The site on this DUF1499 domain-containing protein from Prochlorococcus posed a mixed chemical problem. A strand and the loop after it offered polar groups that needed hydrogen-bond partners, while a neighbouring helix presented hydrophobic, aromatic and charged side chains. The binder, a nanobody, had to complement both. All structures and effects described here came from computational prediction, and binding was never measured.

Target sequence: MALDSSGNLSDCLIKTNCIRVEWSFSNLNESFDALVNIASSLPRVTKIESNQNYWHGVVRSFVFRFPDDLEILKIPSKKIIQVKSASRIGVGDLGVNQKRIKDLYSELQKSI

Starting nanobody: QVQLVETGGGLVQPGGSLRLSCTASGFLFFFNNMYWVRQAPGKGLEWLSEIRFFTDSTSYADSVKGRFTISRDNAKNTLYLQMNSLQPDDTAVYFCAKGRGGDVSGLEGISYWGQGTQVTVSS

Modelled complex:
């Protein structure tokens, strides 16, 4: 669990291979559960850790198997979900992390 | 390090038009709902318009519907408000504001505010 001292997912150090977003939902628990289900169903994902408020998986690309960390954090006191997708290797990601976040949101809207 | 800088305010005659711009930095512009809000002299904040993350769907307060148009240019990280048919009671400080993604909207959804730009509608 890569949380900062304020209980947030840590900020991106390298913006060209990392994206961190915050989403506000009126049905926070339902949205978190749906998002975790969608993330767990991604191709080539390995779950690292999960609990009532947190999920972490590693997603690997098909050709080169590059590992991206995908983290989802529910913060009930603020009624938000934070999502972070970050490549472990290199300084660029060819837009993969941004595309993953867009695709996750699109699938979430279909299920809630 | 979020910054929202409004420009394009000024003095305009009744019936005139202005286009406000808001240049954003320090966050992923596309991934956030964006807002225009105004405050007339001696009055509270009035939510005017919203453009939503992902869909770019827009909504407007009844007081400005049909006269004002919100839009954005994601390549330039810039939010716009086109204001037509301006009247003296549109005189206010106009604020650009940033929310988050998701389904929360309105003033409740705002997380950061710009400094504002003055619009004065007078003969």
């Amino acid at each position: 669990m890569a949380l900062d001292s304020s209980g947030n997912l840590s900020d991106c150090l390298i913006k060209t291979n990392c994206i961190r977003v915050e989403w506000s939902f009126s049905n926070l628990n339902e949205s978190f559960d749906a998002l975790v289900n969608i993330a767990s169903s991604l191709p080539r994902v390995t779950k690292i850790e999960s609990n009532q408020n947190y999920w972490h998986g590693v997603v690997r690309s098909f050709v080169f198997r590059f590992p991206d960390d995908l983290e989802i954090l529910k913060i009930p006191s603020k009624k938000i979900i934070q999502v972070k997708s970050a490549s472990r290797i290199g300084v660029g990601d060819l837009g993969v992390n941004q595309k993953r976040i867009k695709d996750l949101y699109s699938e979430l809207q279909k299920s809630i | 390090q979020v910054q929202l800088v409004e420009t394009g305010g000024g003095l305009v005659q009744p019936g005139g038009s202005l286009r406000l711009s808001c240049t954003a930095s320090g966050f992923l512009f596309f991934f956030n709902n964006m807002y225009w809000v105004r405050q007339a002299p001696g009055k509270g904040l009035e939510w005017l318009s919203e453009i939503r993350f992902f869909t770019d769907s827009t909504s407007y307060a009844d007081s400005v519907k049909g006269r004002f148009t919100i839009s954005r240019d994601n390549a330039k990280n810039t939010l716009y408000l086109q204001m037509n048919s301006l009247q003296p009671d549109d005189t206010a400080v106009y604020f650009c504001a940033k929310g988050r993604g998701g389904d929360v909207s309105g003033l409740e959804g705002i997380s950061y505010w710009g400094q504002g730009t003055q619009v004065t509608v007078s003969s």

Numbering is sequential along each chain and follows no antibody scheme. At the start, the nanobody's CDR1 lay against target Ile19, Val21 and the helix, CDR2 covered the helix around Tyr105, and CDR3 ran alongside target Glu22 to Ser26. Each mutant was made from and compared with the template, the best design up to that point.

## Asp103 to Ser

Changing binder Asp103 to Ser was predicted to impair binding. This CDR3 aspartate had paired its backbone with that of target Ser24, rested against Phe25, and hydrogen-bonded to the backbone and side chain of Ser26. The mutant could not be placed reliably, but serine was plausibly too short to serve Ser26 in the same way.

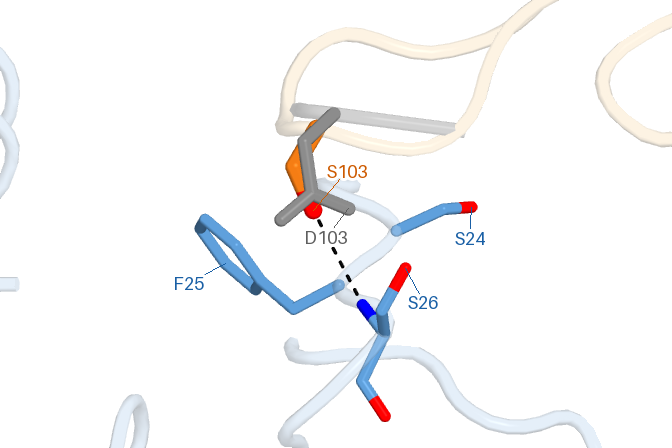
Binder Asp103 to Ser, with the old side chain in gray, the new one in orange, and target Ser24, Phe25 and Ser26 in blue. Only one of the repeated predictions is pictured each time, with dashes for its possible hydrogen bonds; the discussion ignores those that don't recur across predictions.

## Asp103 to Leu

Mutating binder Asp103 to Leu gave a far poorer predicted binder, with no dependable binding geometry. Leucine branches as aspartate does, but its side chain cannot hydrogen-bond, so it would probably have left target Ser26 without a partner.

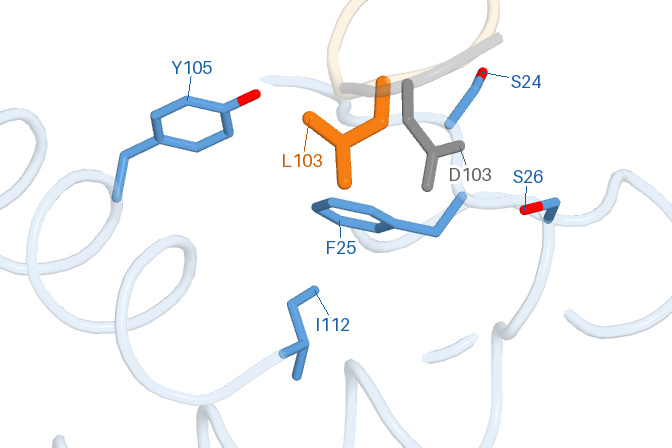
Binder Asp103 to Leu, laid onto the template's pose, near target Ser24, Phe25 and Ser26.

## Phe31 to Leu

In CDR1, Phe31 to Leu was predicted to be damaging. The ring had bridged target Ile19 and Val21 on the strand and Gln98, Ile101 and Lys102 on the helix. The mutant's placement was uncertain, though leucine presumably filled that space less completely.

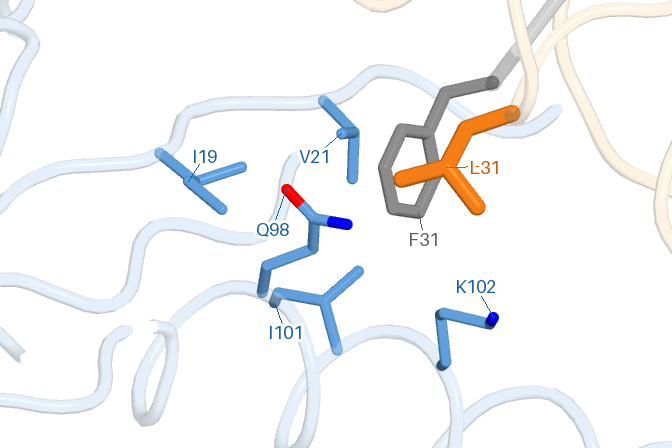
Binder Phe31 to Leu among target Ile19, Val21, Gln98, Ile101 and Lys102.

## Gly101 to Phe

With binder Gly101 changed to Phe, the modelled interface deteriorated sharply. The glycine had made main-chain hydrogen bonds with target Glu22 and Ser24. No trustworthy complex emerged, perhaps because a large ring could not fit where the backbones ran so close.

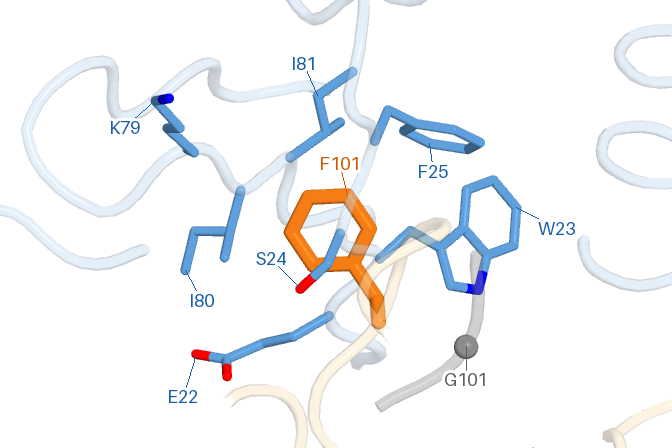
Binder Gly101 to Phe, superimposed on the template's pose, beside target Glu22, Trp23, Ser24 and Ile80.

## Gly102 to Asn

Binder Gly102 to Asn was expected to reduce affinity greatly. The glycine backbone had hydrogen-bonded to target Tyr105, and the mutant found no well-defined position. A side chain here may have crowded the target or disfavored a backbone conformation that glycine adopts easily.

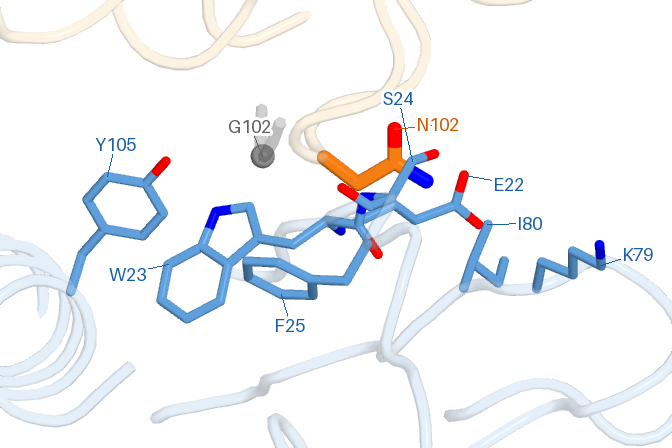
Binder Gly102 to Asn, laid onto the template's pose, with target Trp23, Ser24, Phe25 and Tyr105.

## Asp103 to Thr

The nanobody with Asp103 changed to Thr was a poorer predicted binder. Its contacts could not be assigned, but a short, neutral hydroxyl side chain seemed an inadequate substitute for the carboxylate at target Ser26.

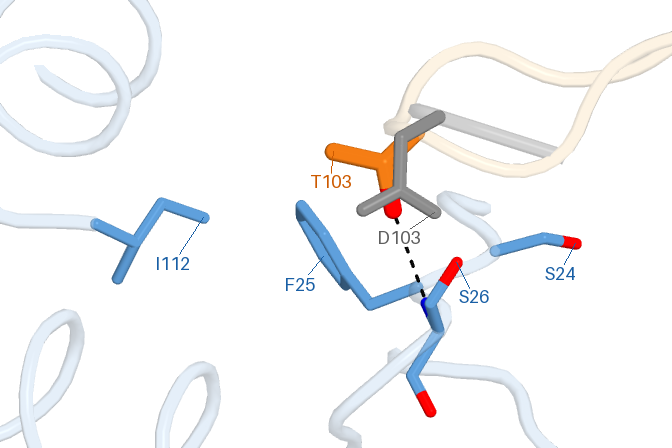
Binder Asp103 to Thr beside target Ser24, Phe25 and Ser26.

## Phe31 to Ile

Binder Phe31 to Ile was predicted to impair binding and left the complex ill-defined. Isoleucine kept the hydrophobic character, which suggested that spanning target Ile19 and Ile101 also depended on the ring's size or flat shape.

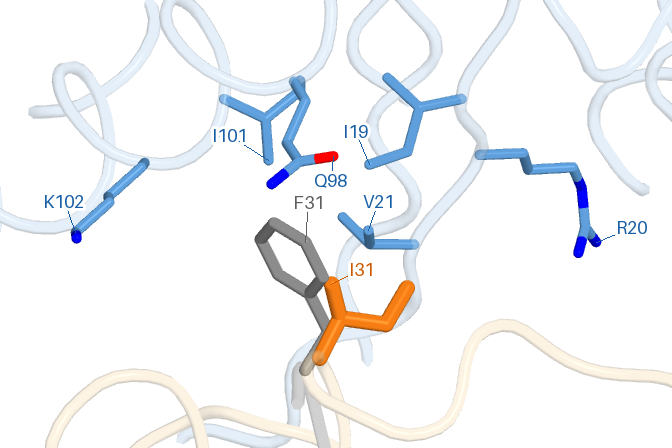
Binder Phe31 to Ile with target Ile19, Val21, Gln98, Ile101 and Lys102.

## Asp103 to Arg

Changing binder Asp103 to Arg was predicted to be severely damaging. No reliable arrangement was found, but a long, positive hydrogen-bond donor was an unlikely replacement for the compact acceptor that had engaged target Ser26.

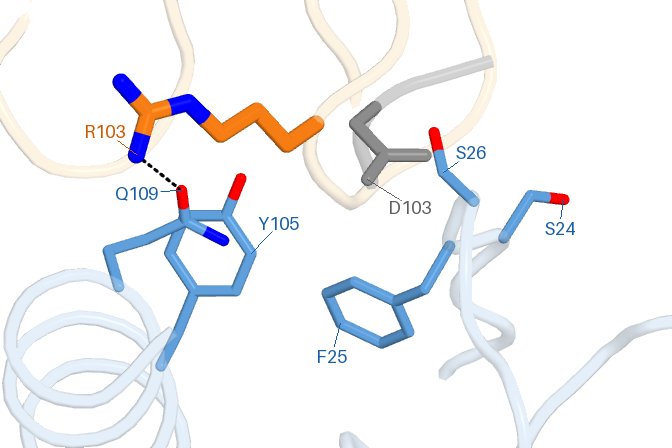
Binder Asp103 to Arg near target Ser24, Phe25, Ser26 and Gln109.

## Phe31 to Gln

A large loss of affinity was expected for binder Phe31 to Gln. The mutant's orientation was unresolved. In the ring's place, a polar amide would probably have shed water with little compensation from target Ile19, Val21 and Ile101.

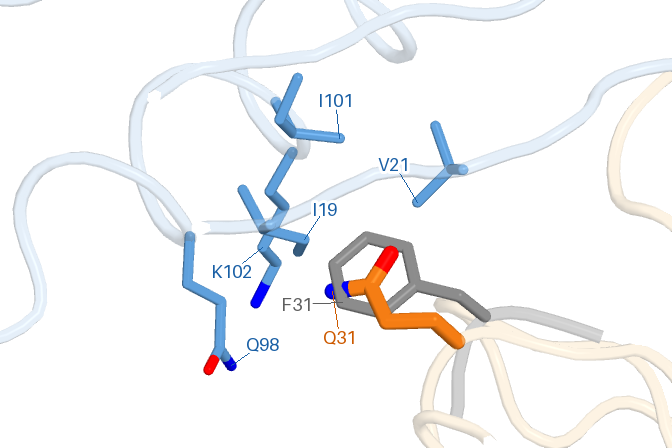
Binder Phe31 to Gln among target Ile19, Val21, Gln98, Ile101 and Lys102.

## Phe54 to Leu

In CDR2, Phe54 to Leu was predicted to improve binding. The phenylalanine had lain against target Tyr105 and Ser106, whereas leucine touched Lys102 and Tyr105. The smaller, branched side chain may have settled more readily between the lysine's aliphatic stem and the tyrosine ring. This mutant became the template.

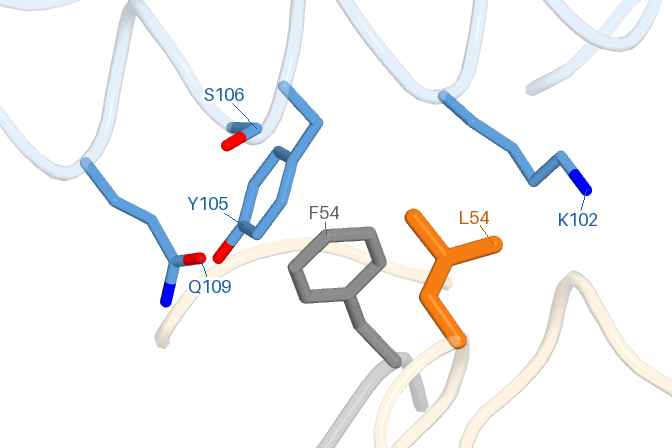
Binder Phe54 to Leu beside target Lys102, Tyr105, Ser106 and Gln109.

## Phe31 to Val

On the Leu54 template, Phe31 to Val produced a much poorer predicted binder, whose position on the target was uncertain. Valine, smaller still than leucine or isoleucine, presumably fell further short of bridging the target's strand and helix.

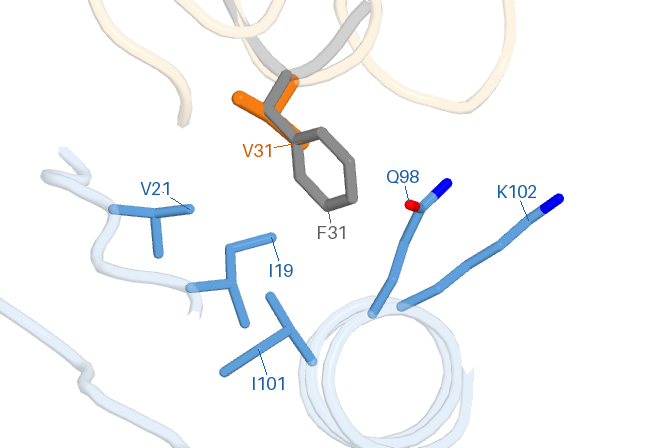
Binder Phe31 to Val with target Ile19, Val21, Gln98, Ile101 and Lys102.

## Asp103 to Leu with Leu54

The modelled interface again deteriorated badly when binder Asp103 became Leu. In this template the aspartate still contacted target Ser24 and Phe25 and hydrogen-bonded to the Ser26 backbone. The mutant gave no credible geometry, consistent with a need for a polar side chain here.

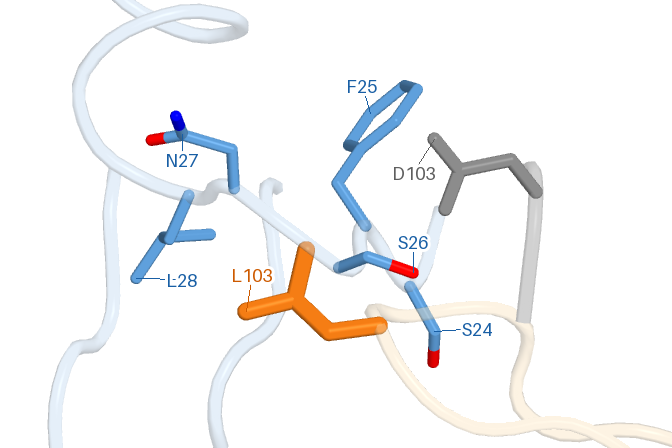
Binder Asp103 to Leu, overlaid on the template's pose, near target Ser24, Phe25, Ser26 and Asn27.

## Gly101 to Ala

Binder Gly101 to Ala was expected to enhance affinity greatly. Alanine kept the main-chain hydrogen bond to target Ser24, lost that to Glu22, and gained contact with Tyr105. Elsewhere, binder Phe53 exchanged target Trp23 for Lys102, binder Leu54 reached target Ser106, and binder Arg100 picked up target Trp23. A methyl group apparently fitted where a phenylalanine ring had not, though the gain may also have reflected these wider adjustments. Ala101 joined Leu54 in the template.

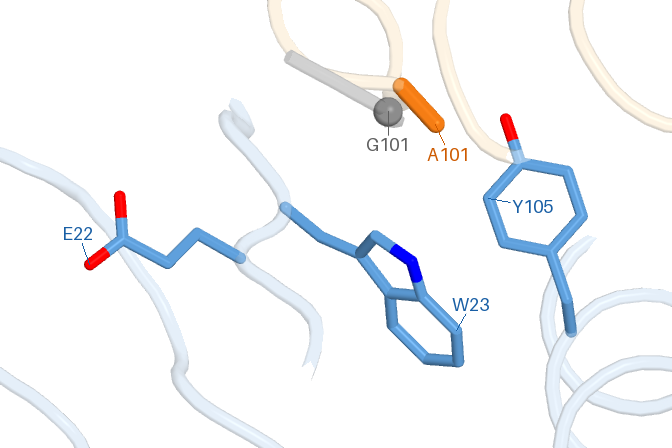
Binder Gly101 to Ala with target Glu22, Trp23 and Tyr105.

## Asp103 to Ser with Leu54 and Ala101

In this background, binder Asp103 to Ser was predicted to impair binding severely. The aspartate had been bonded to both backbone and side chain of target Ser26, and without it the nanobody could not be positioned with confidence. The gains elsewhere apparently did not make the carboxylate dispensable.

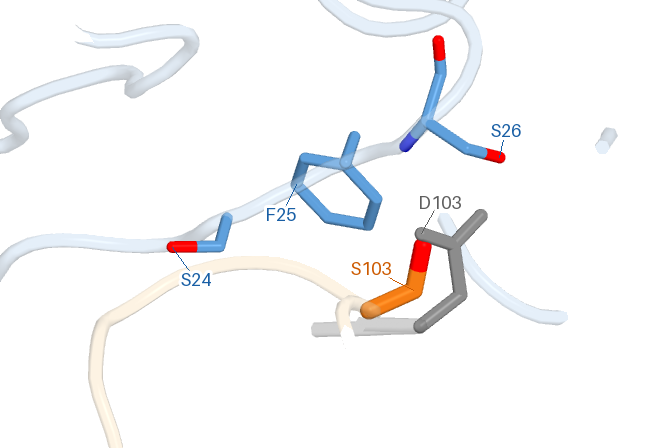
Binder Asp103 to Ser, laid onto the template's pose, beside target Ser24, Phe25 and Ser26.

## Phe30 to Glu

The CDR1 mutation Phe30 to Glu was predicted to be advantageous. Where the ring had simply leaned on target Lys102, glutamate formed a salt bridge with it. Charge pairing probably suited this position better than a hydrophobic group with little to cover. Glu30 was carried into the template.

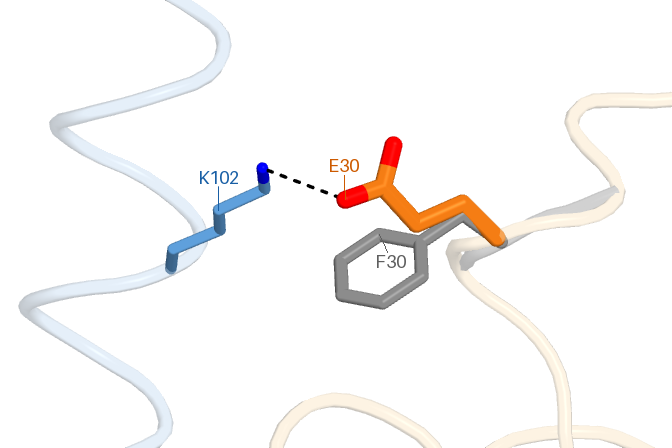
Binder Phe30 to Glu next to target Lys102.

## Ala101 to Gly

Returning binder Ala101 to Gly was predicted to be tolerated, with essentially no change. Glycine gave up contact with target Tyr105 and regained the main-chain bond to Glu22, while binder Phe53 recovered target Trp23 and binder Arg100 lost target Ser24. These contacts did not explain why alanine had mattered so much before Glu30 was present and so little now. The template kept Ala101.

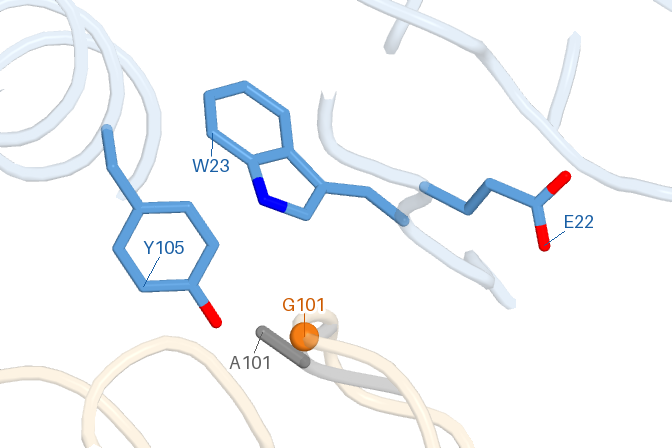
Binder Ala101 to Gly with target Glu22, Trp23 and Tyr105.

## Gly102 to Thr

Mutating binder Gly102 to Thr made the modelled interface deteriorate markedly. Threonine touched target Ser24 and hydrogen-bonded to its backbone, but the glycine's bond to Tyr105 was gone. Binder Asp103 lost its main-chain pairing with target Ser24, binder Val104 lost contact with that serine, and binder Leu54 came off target Tyr105. The new side chain appeared to make its contacts at the expense of the surrounding interface.

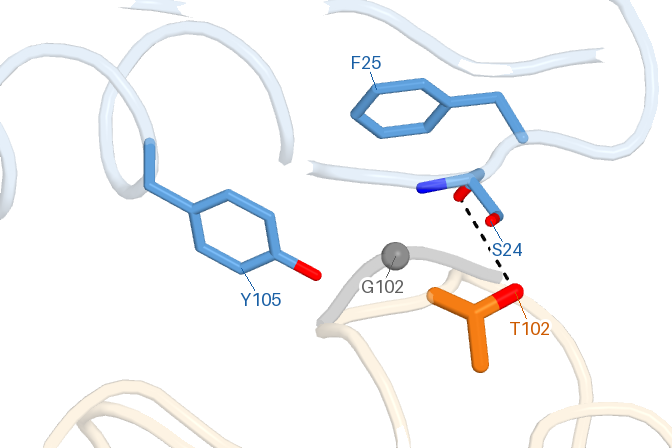
Binder Gly102 to Thr near target Ser24, Phe25 and Tyr105.

## What the predictions favor

The best design carried Phe30 to Glu, Phe54 to Leu and Gly101 to Ala. It was a far better predicted binder than the starting nanobody, and its interface was modelled with confidence.

Final nanobody: QVQLVETGGGLVQPGGSLRLSCTASGFLFEFNNMYWVRQAPGKGLEWLSEIRFLTDSTSYADSVKGRFTISRDNAKNTLYLQMNSLQPDDTAVYFCAKGRAGDVSGLEGISYWGQGTQVTVSS

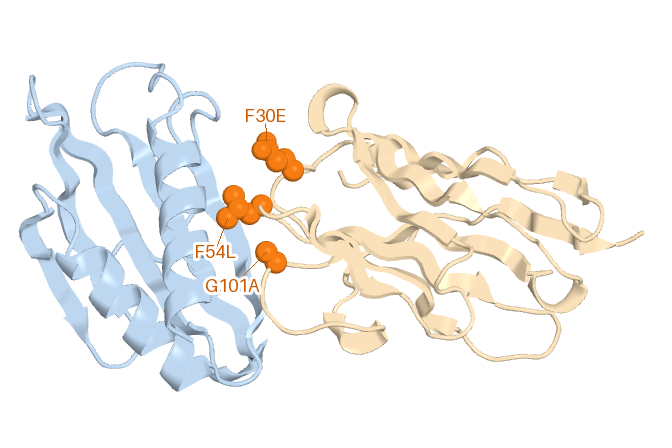
The final complex, with the target in pale blue, the binder in pale orange, and binder Glu30, Leu54 and Ala101 as orange spheres.

Along the target's strand, the predictions favored a close-fitting CDR3 that paired its backbone with target Ser24. That meant Ala or Gly at binder position 101, Gly at 102, and Asp at 103 to hydrogen-bond with target Ser26. Binder Arg100 formed a salt bridge with target Glu22, binder Val104 lay on target Ser24 and Phe25, and binder Leu28 and Phe53 contacted the strand and helix respectively, but these positions were never varied.

Toward the helix, the predictions favored Phe at binder position 31 between target Ile19 and Ile101, Leu at 54 against target Lys102 and Tyr105, and Glu at 30 to pair with the charge of Lys102. They argued against smaller or polar residues at binder position 31, a bulky ring at 101, an added side chain at 102, and hydroxyl, hydrophobic or positive replacements for the carboxylate at 103.